Designing a small binder against a nicotinamide-nucleotide amidohydrolase family protein

How does a small protein grip a surface where oily side chains, acids and exposed backbone lie side by side? A binder must cover the nonpolar parts without depriving polar groups of their partners. That is the problem posed by this nicotinamide-nucleotide amidohydrolase family protein from Actinomycetota. All structures here are computed, and every effect comes from comparing predicted interfaces, not from measurement.

Target sequence: MQTAPELINALKQRGETVSTVESLTGGLLCASLTDVAGSSAVVRGGVVAYTIDAKRDVVAVDPALLREHGAVSAQVAVALADRILAIFGSTWALSTTGVAGPATQEGKPVGTVFVGVSGPYSEVLELHLEGDRYDIRQQTCQAAMELLLRALEYEREAVSLE

Starting binder: GKEFNLFKSDDGDPISVTSENSKLTKDADGNLTFTFTESSDDKKEMIREFREFLSEVSKEMTRNNLSEFFREVFPEMVRQFKEFLQ

Predicted structure:
Amino acid sequence: MQTAPELINALKQRGETVSTVESLTGGLLCASLTDVAGSSAVVRGGVVAYTIDAKRDVVAVDPALLREHGAVSAQVAVALADRILAIFGSTWALSTTGVAGPATQEGKPVGTVFVGVSGPYSEVLELHLEGDRYDIRQQTCQAAMELLLRALEYEREAVSLE
Amino acid sequence: GKEFNLFKSDDGDPISVTSENSKLTKDADGNLTFTFTESSDDKKEMIREFREFLSEVSKEMTRNNLSEFFREVFPEMVRQFKEFLQ
């Protein structure tokens, strides 16, 4: 199964666009999407907000959320996606934040990951992934693309009620 | 209107999402319920309102760190609404 081509094709057919904001994945999610030929029709772009300061200063995540919940949290994953959705004016936005290791972060074990989607529907997933740093980052990209594919399938089902 | 019990969630605070013809609540015990009342004789308008409500529910659940929308809530709300339209 090739998730990135499937997602790009689904967005093309719908005339919809996506943007990304990535922490632990460091640009790998956006790169995975742009590896697909023709992705420029649907990928608006992405931001790597790798540090807490970048999340505050570049993406404009509310500093109170960062202080209260930390960067590895559902609340910050949601805020990242909401902010990047507005910045790029895309139909959908995907966010990633978490602990790729080998060290823990914010008291959270390696493999603790949050993936967010914002757009016509919103959702955040908390994941507990296994493997080394490479494995965790790759699994996060896969989970983010699958989350958006699922959102597209559910939106199509809701439209079909008409 | 009709009231439908969706499922029980232990996460987050009580929530209430209300539109002109729909309500989704999570009570203090964690029970999520969905209520729908006829707002119009026009089936197309009711469907449009329902779709807008689904969007509002997803956003409110996400703000409250409730991660079950696509897996649990959406399918059940759609199923119940289809039965209501029949």

The site spans the target's loop and strand from G119 to L125, a helix carrying A74, V78 and D82, and its final stretch from Y154 to E162. The binder meets it with two helices. Each round mutates the baseline, the best design so far.

In which direction does R63H+F74Y shift predicted affinity? Steeply downward. Binder F74, on the second helix, lies against target Y121, Y154, E157 and A158, while R63, on the first, has no lasting contact. A hydroxyl may be awkward in that partly oily spot, but the variant has no reliable placement to inspect. The baseline stands.

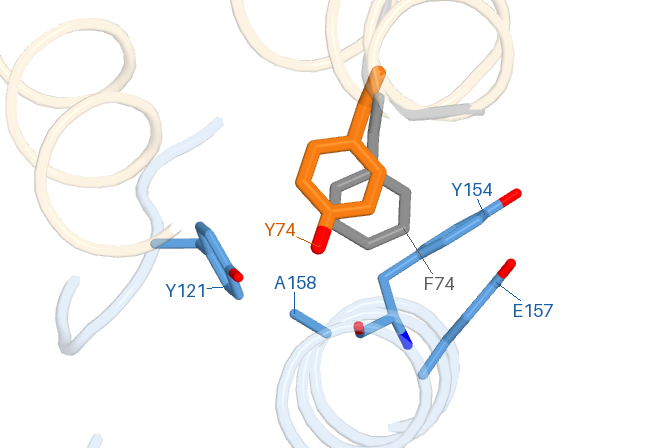
F74Y overlaid on the baseline pose near target Y121, Y154, E157 and A158, with the old side chain gray, the new one orange and target residues blue. Throughout, dashed lines are the polar contacts of just the one model drawn; the description keeps to bonds found in a majority of the models.

True or false: with F50Y+E68W, modelled binding falls below the baseline. True, by a wide margin. Binder F50, on the first helix, rests on target L161, and E68, on the second, makes no regular contact. Leucine cannot satisfy a tyrosine hydroxyl, but the model docks this variant too uncertainly to single out either mutation.

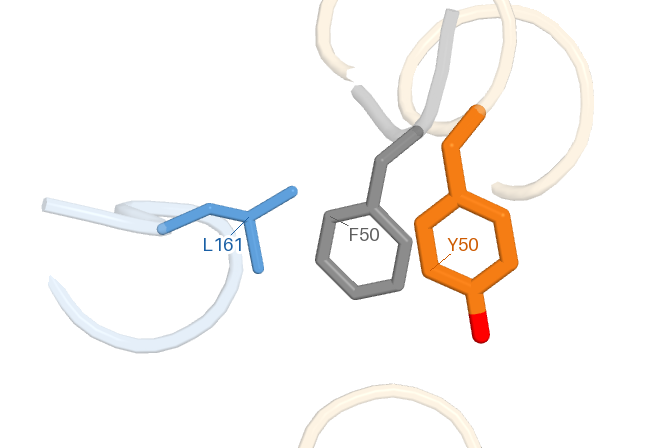
F50Y beside target L161.

Is predicted binding lost with R51I+F70Y? Yes, it declines sharply, leaving no trustworthy pose. Binder R51, on the first helix, forms a salt bridge with target E162, which isoleucine cannot do. Binder F70, on the second, nestles among target Y121, E123, A151 and Y154, where a larger ring might be cramped.

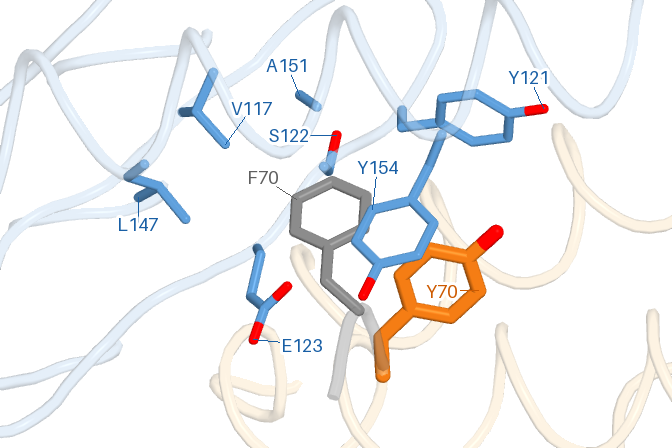
F70Y overlaid on the baseline pose among target Y121, E123, A151 and Y154.

Which way does F69L+F70K+F74D+P75M move expected affinity? Far downward, with no dependable placement. These four second-helix residues together cover target Y121 and Y154. Removing three aromatic rings and introducing two charges plausibly spoils that nonpolar cover.

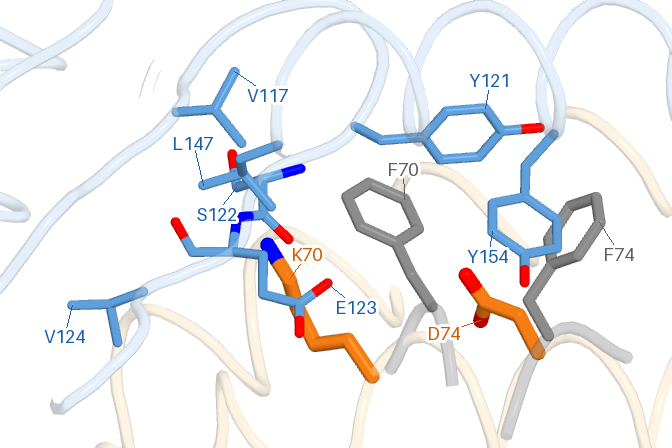
F70K and F74D overlaid on the baseline pose near target Y121, E123 and Y154.

True or false: K23E+R51K+S67P+P75E weakens predicted binding. True, greatly, and the docking becomes uncertain. Binder K23 sits on a strand outside the interface, and lysine at 51 keeps the charge that suits target E162. On the second helix, S67 grazes target E123 and V124, and P75 touches target Y154. Moving a proline could reshape that helix, though this is only an inference.

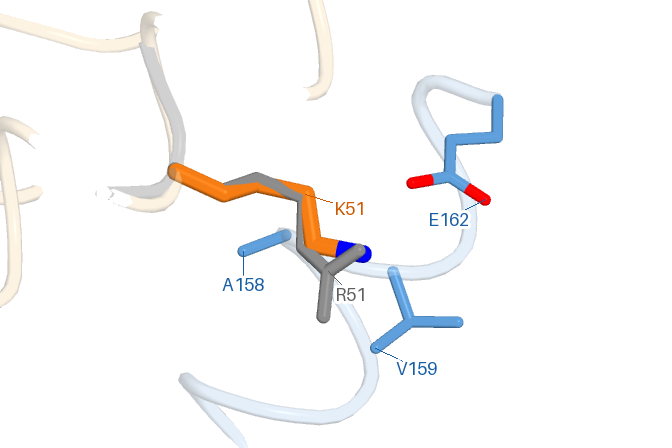
R51K near target A158, V159 and E162.

Does T62A+F70G cost the design modelled affinity? No, affinity is predicted to rise, and this becomes the baseline. Binder T62, late in the first helix, touches target V78 and S122 through V124 and hydrogen-bonds to the backbone there; alanine touches only E123. Glycine at 70 gives up the phenylalanine's contacts.

The pose shifts, however. Binder R63 gains a salt bridge to target D82, and binder S58 and S67 settle against target S122 and E123, while binder F69 leaves target Y121 and binder F74 leaves target E157 and A158. Smaller side chains may allow a better seating along the target strand, though neither mutation is tested alone.

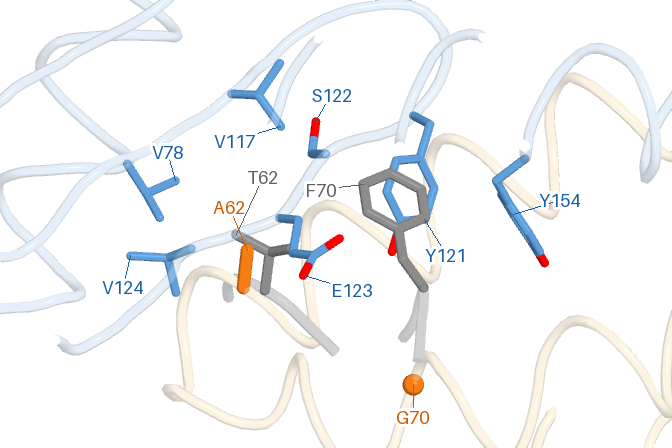
T62A and F70G near target V78, Y121, S122, E123, V124 and Y154.

Where does I47K+L54A+A62L+F81L send predicted affinity? Far down, and no convincing complex forms. Binder I47 and F81, one on each helix, both contact target L161, so lysine and leucine may thin its oily cover. Leucine at 62 adds bulk beside target E123, and binder L54, lacking a regular target contact, may support the fold.

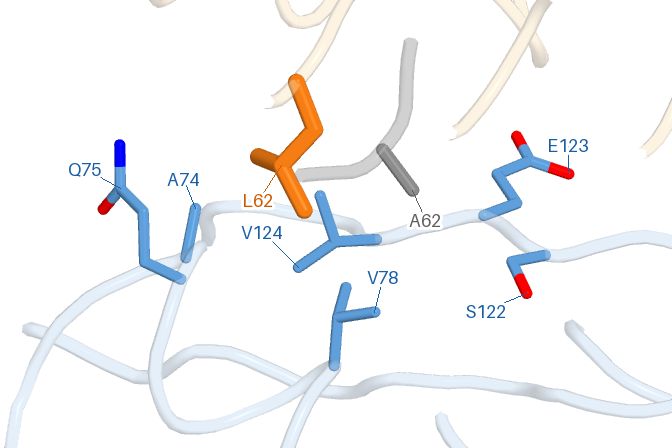
A62L near target V78, S122, E123 and V124.

True or false: N65L+L85F is expected to bind less well than the baseline. True, much less well. Binder N65, in the loop between the helices, touches target A74, and L85, ending the second helix, skims target L161. Extra nonpolar bulk might seem to suit both, and without a reliable pose the contacts cannot explain the drop.

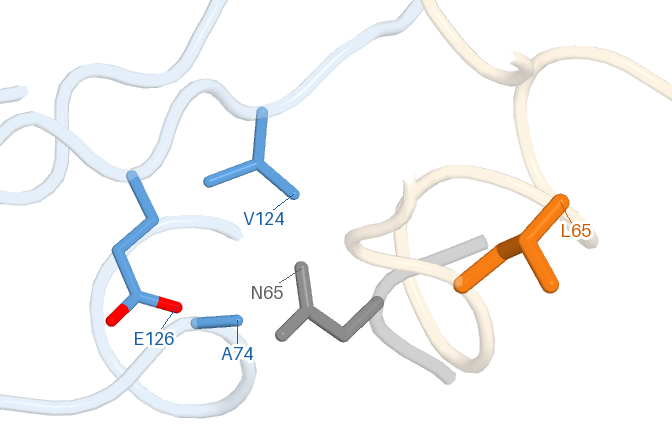
N65L near target A74, V124 and E126.

Is modelled binding lost with R51K+S55T+R63H+F74Y? No, it is gained, and all four are carried forward. On the first helix, binder residue 51 trades target V159 for A158. T55 keeps serine's hydrogen bond to the target P120 backbone, drops the one to G119, and adds packing on the proline, plausibly through its methyl group. H63 stays on target V78 and replaces the salt bridge to target D82 with a hydrogen bond. Binder Y74 keeps target Y121 but loosens from Y154.

R63H+F74Y fares badly on the starting binder, so its effect evidently depends on the accompanying mutations.

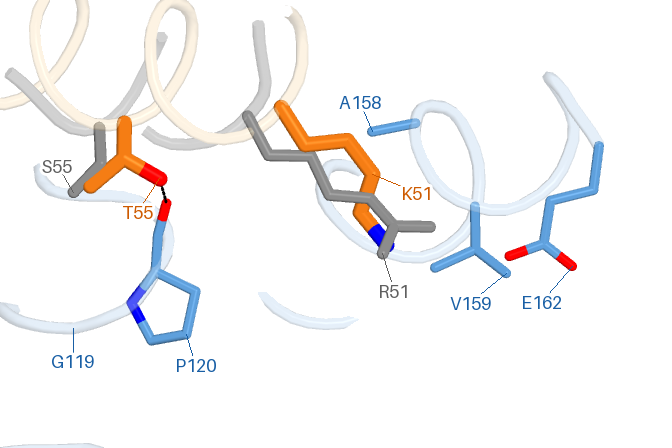
R51K and S55T near target G119, P120, A158, V159 and E162.

In which direction does R71E+K82D push expected affinity? Downward. Both mutations reverse charges on the second helix. Binder R71 forms a salt bridge with target E123, whereas glutamate merely brushes target Y154, and binder S67 loses its hold on target E123 and V124. Residue 82 touches target L161 either way. Added acids probably suit this acidic surface poorly, and the baseline stays.

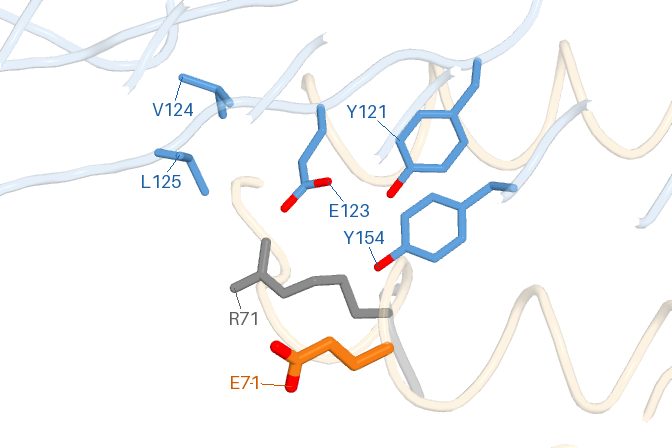
R71E near target Y121, E123 and Y154.

True or false: T37N+T55S+S67Q+Y74F lowers predicted affinity. True, sharply. Binder loop residue 37 stays out of contact, S55 still bonds to the target P120 backbone, Q67 keeps serine's bond to the target V124 backbone, and F74 still meets target Y121. Binder R71 loses its packing on target E123, but such small differences hardly explain so large a fall.

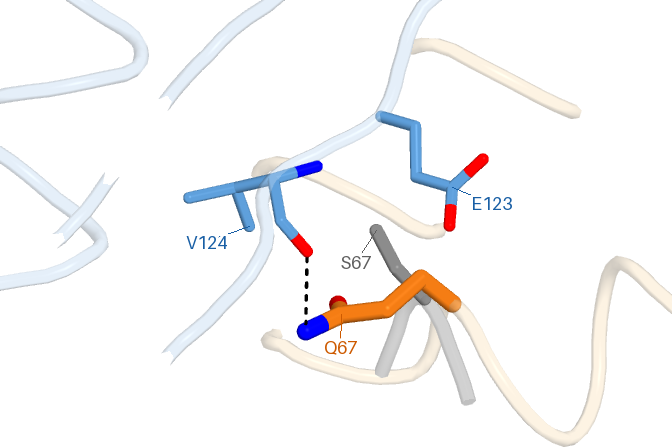
S67Q beside target E123 and V124.

Does binding suffer in the model with A62P+F81L? Yes, severely, and no credible pose remains. Binder A62 fits against target S122 and E123, and proline, lacking an amide hydrogen, could distort the helix there. Leucine at 81 offers target L161 less surface than phenylalanine. Either could contribute.

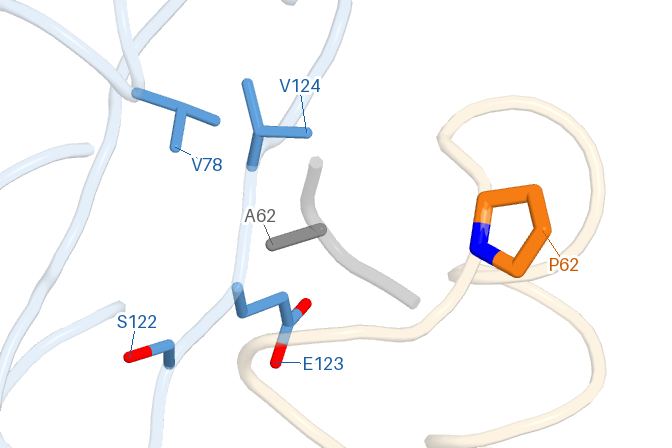
A62P overlaid on the baseline pose near target V78, S122, E123 and V124.

Which way does D42N+P75K shift predicted affinity? Upward, giving a new baseline. Binder loop residue 42 has no lasting contact before or after, and lysine at 75 only grazes target Y154, where proline had no steady partner.

The changes appear nearby. Binder R71 shifts its packing from target E123 to Y154 while keeping its salt bridge, binder V78 moves from target L161 to A158, and binder L85 replaces F81 against target L161. Removing proline may relax the second helix, and both mutations make the binder more positive. Their shares cannot be separated.

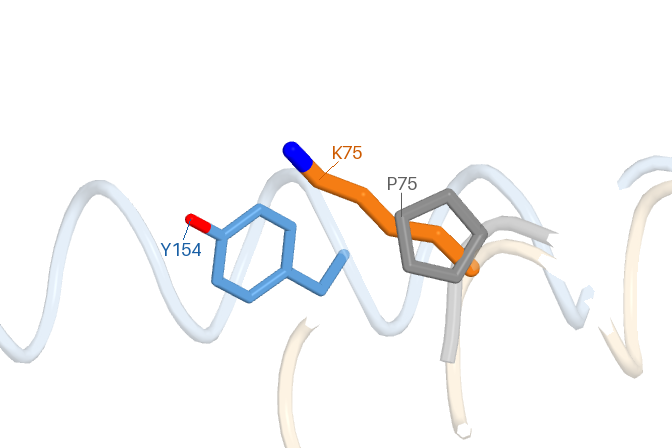
P75K beside target Y154.

True or false: L54T+A62V+R71L+Y74H leaves modelled binding weaker. True, far weaker. Binder residue 54 loses its faint touch on target A158. V62 reaches more of the target, adding V78 and V124, yet binder N65 and S67 lose packing nearby, as though wedged away. L71 cannot form the salt bridge to target E123, and H74 keeps target Y154 but loses Y121. New hydrogen bonds to the target backbone do not appear to compensate.

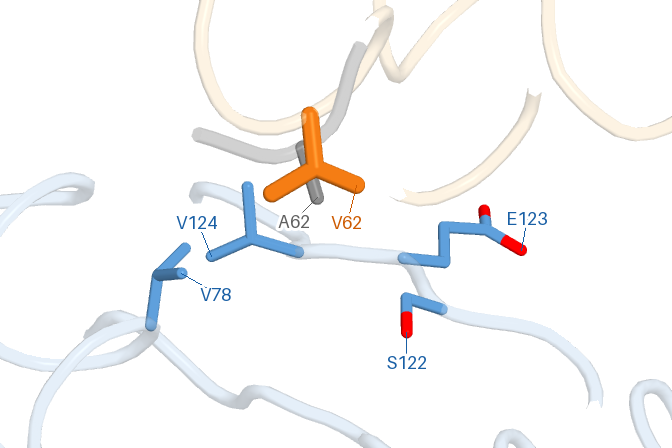
A62V near target V78, S122, E123 and V124.

Is predicted binding lost with N65D+Y74W? No, it is about preserved, and the baseline is retained. Binder D65 touches target A74 as asparagine does. Binder W74 covers target Y121 and Y154 like tyrosine and adds a hydrogen bond to the Y154 backbone. The larger ring seems to fit, though the pair brings no clear benefit.

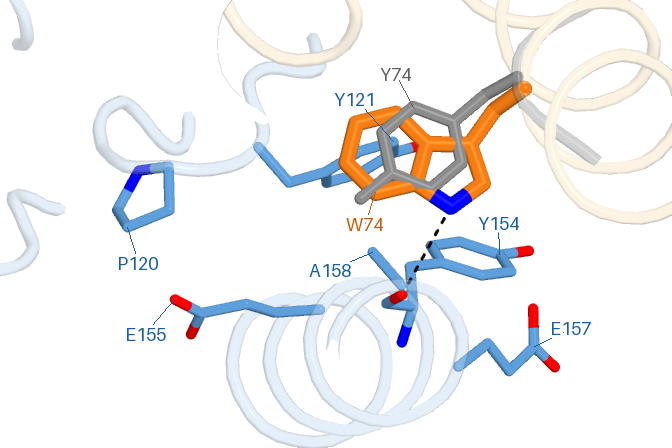
Y74W near target Y121, Y154, E157 and A158.

Where does R71H+F81V take expected affinity? Steeply down. Binder H71 still touches target Y154 but, shorter and mostly neutral, loses the salt bridge to E123. Valine at 81 loses a light contact with target L161, binder L85 leaves it too, and binder V78 slides from target A158 onto L161. Both lost charge and looser helix packing may matter.

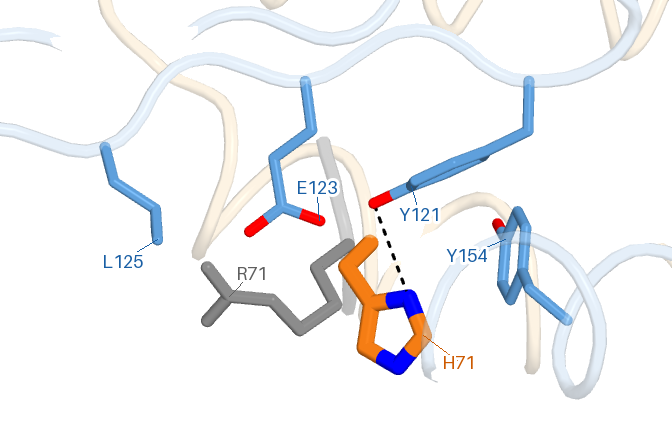
R71H near target Y121, E123 and Y154.

True or false: with S58N+F81Q+K82R+L85I, predicted binding falls short of the baseline. True, it is weaker. Binder N58 keeps serine's contacts with target Y121 and S122. Binder Q81, R82 and I85 all touch target L161, and R82 adds a salt bridge to target E157 and a hydrogen bond to S160. The contacts do not explain the decline, although polar glutamine may support the binder's core less well than phenylalanine.

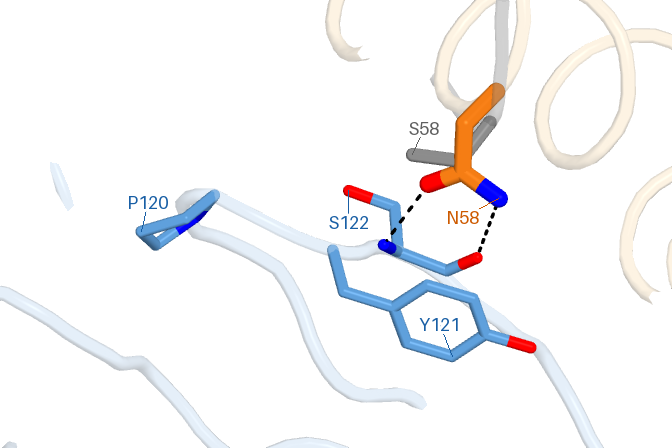
S58N near target P120, Y121 and S122.

Does L24A+K59R give up modelled affinity? Yes, it declines. On the first helix, binder K59 only skims target D82 and S122, whereas arginine forms a salt bridge with D82. Strand residue 24 has no regular target contact either way. Shrinking it may loosen the binder's fold, but the interface offers no clear explanation.

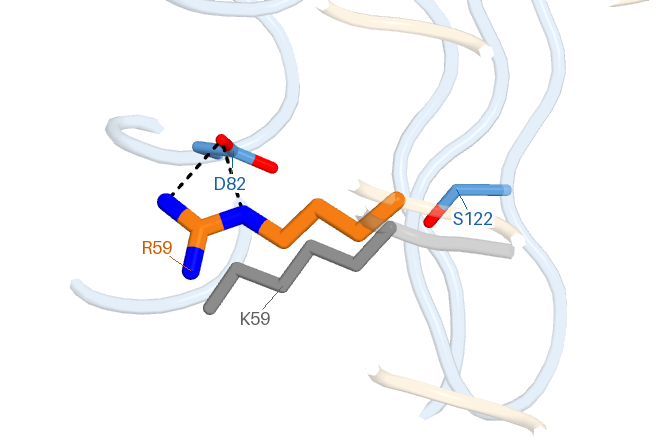
K59R near target D82 and S122.

The best design overall carries D42N+R51K+S55T+T62A+R63H+F70G+F74Y+P75K. It is predicted to bind far better than the start, with a confidently modelled interface.

Final binder: GKEFNLFKSDDGDPISVTSENSKLTKDADGNLTFTFTESSDNKKEMIREFKEFLTEVSKEMAHNNLSEFGREVYKEMVRQFKEFLQ

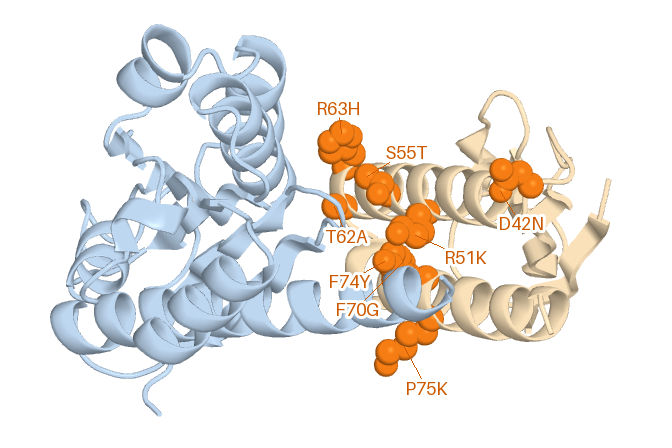
The final complex, with the target pale blue, the binder pale orange and side chains that differ from the start as orange spheres.

The predictions favor a binder that fits closely along the target's loop and strand. Small polar residues at binder positions 55, 58 and 67 hydrogen-bond to the backbone of target P120, S122 and V124, with alanine at 62 and glycine at 70 apparently leaving room. A large aromatic at binder 74 covers target Y121 and Y154, while binder I47, F50, L85 and the carbon chain of K82 surround target L161. The target's acids take complementary partners: binder R71 for E123, K51 for E162 and H63 for D82.

The predictions disfavor variants with bulk or proline at binder 62, or with R71 or F81 replaced, although each of these changes comes with other mutations. An added contact, even a salt bridge, does not by itself ensure better predicted binding.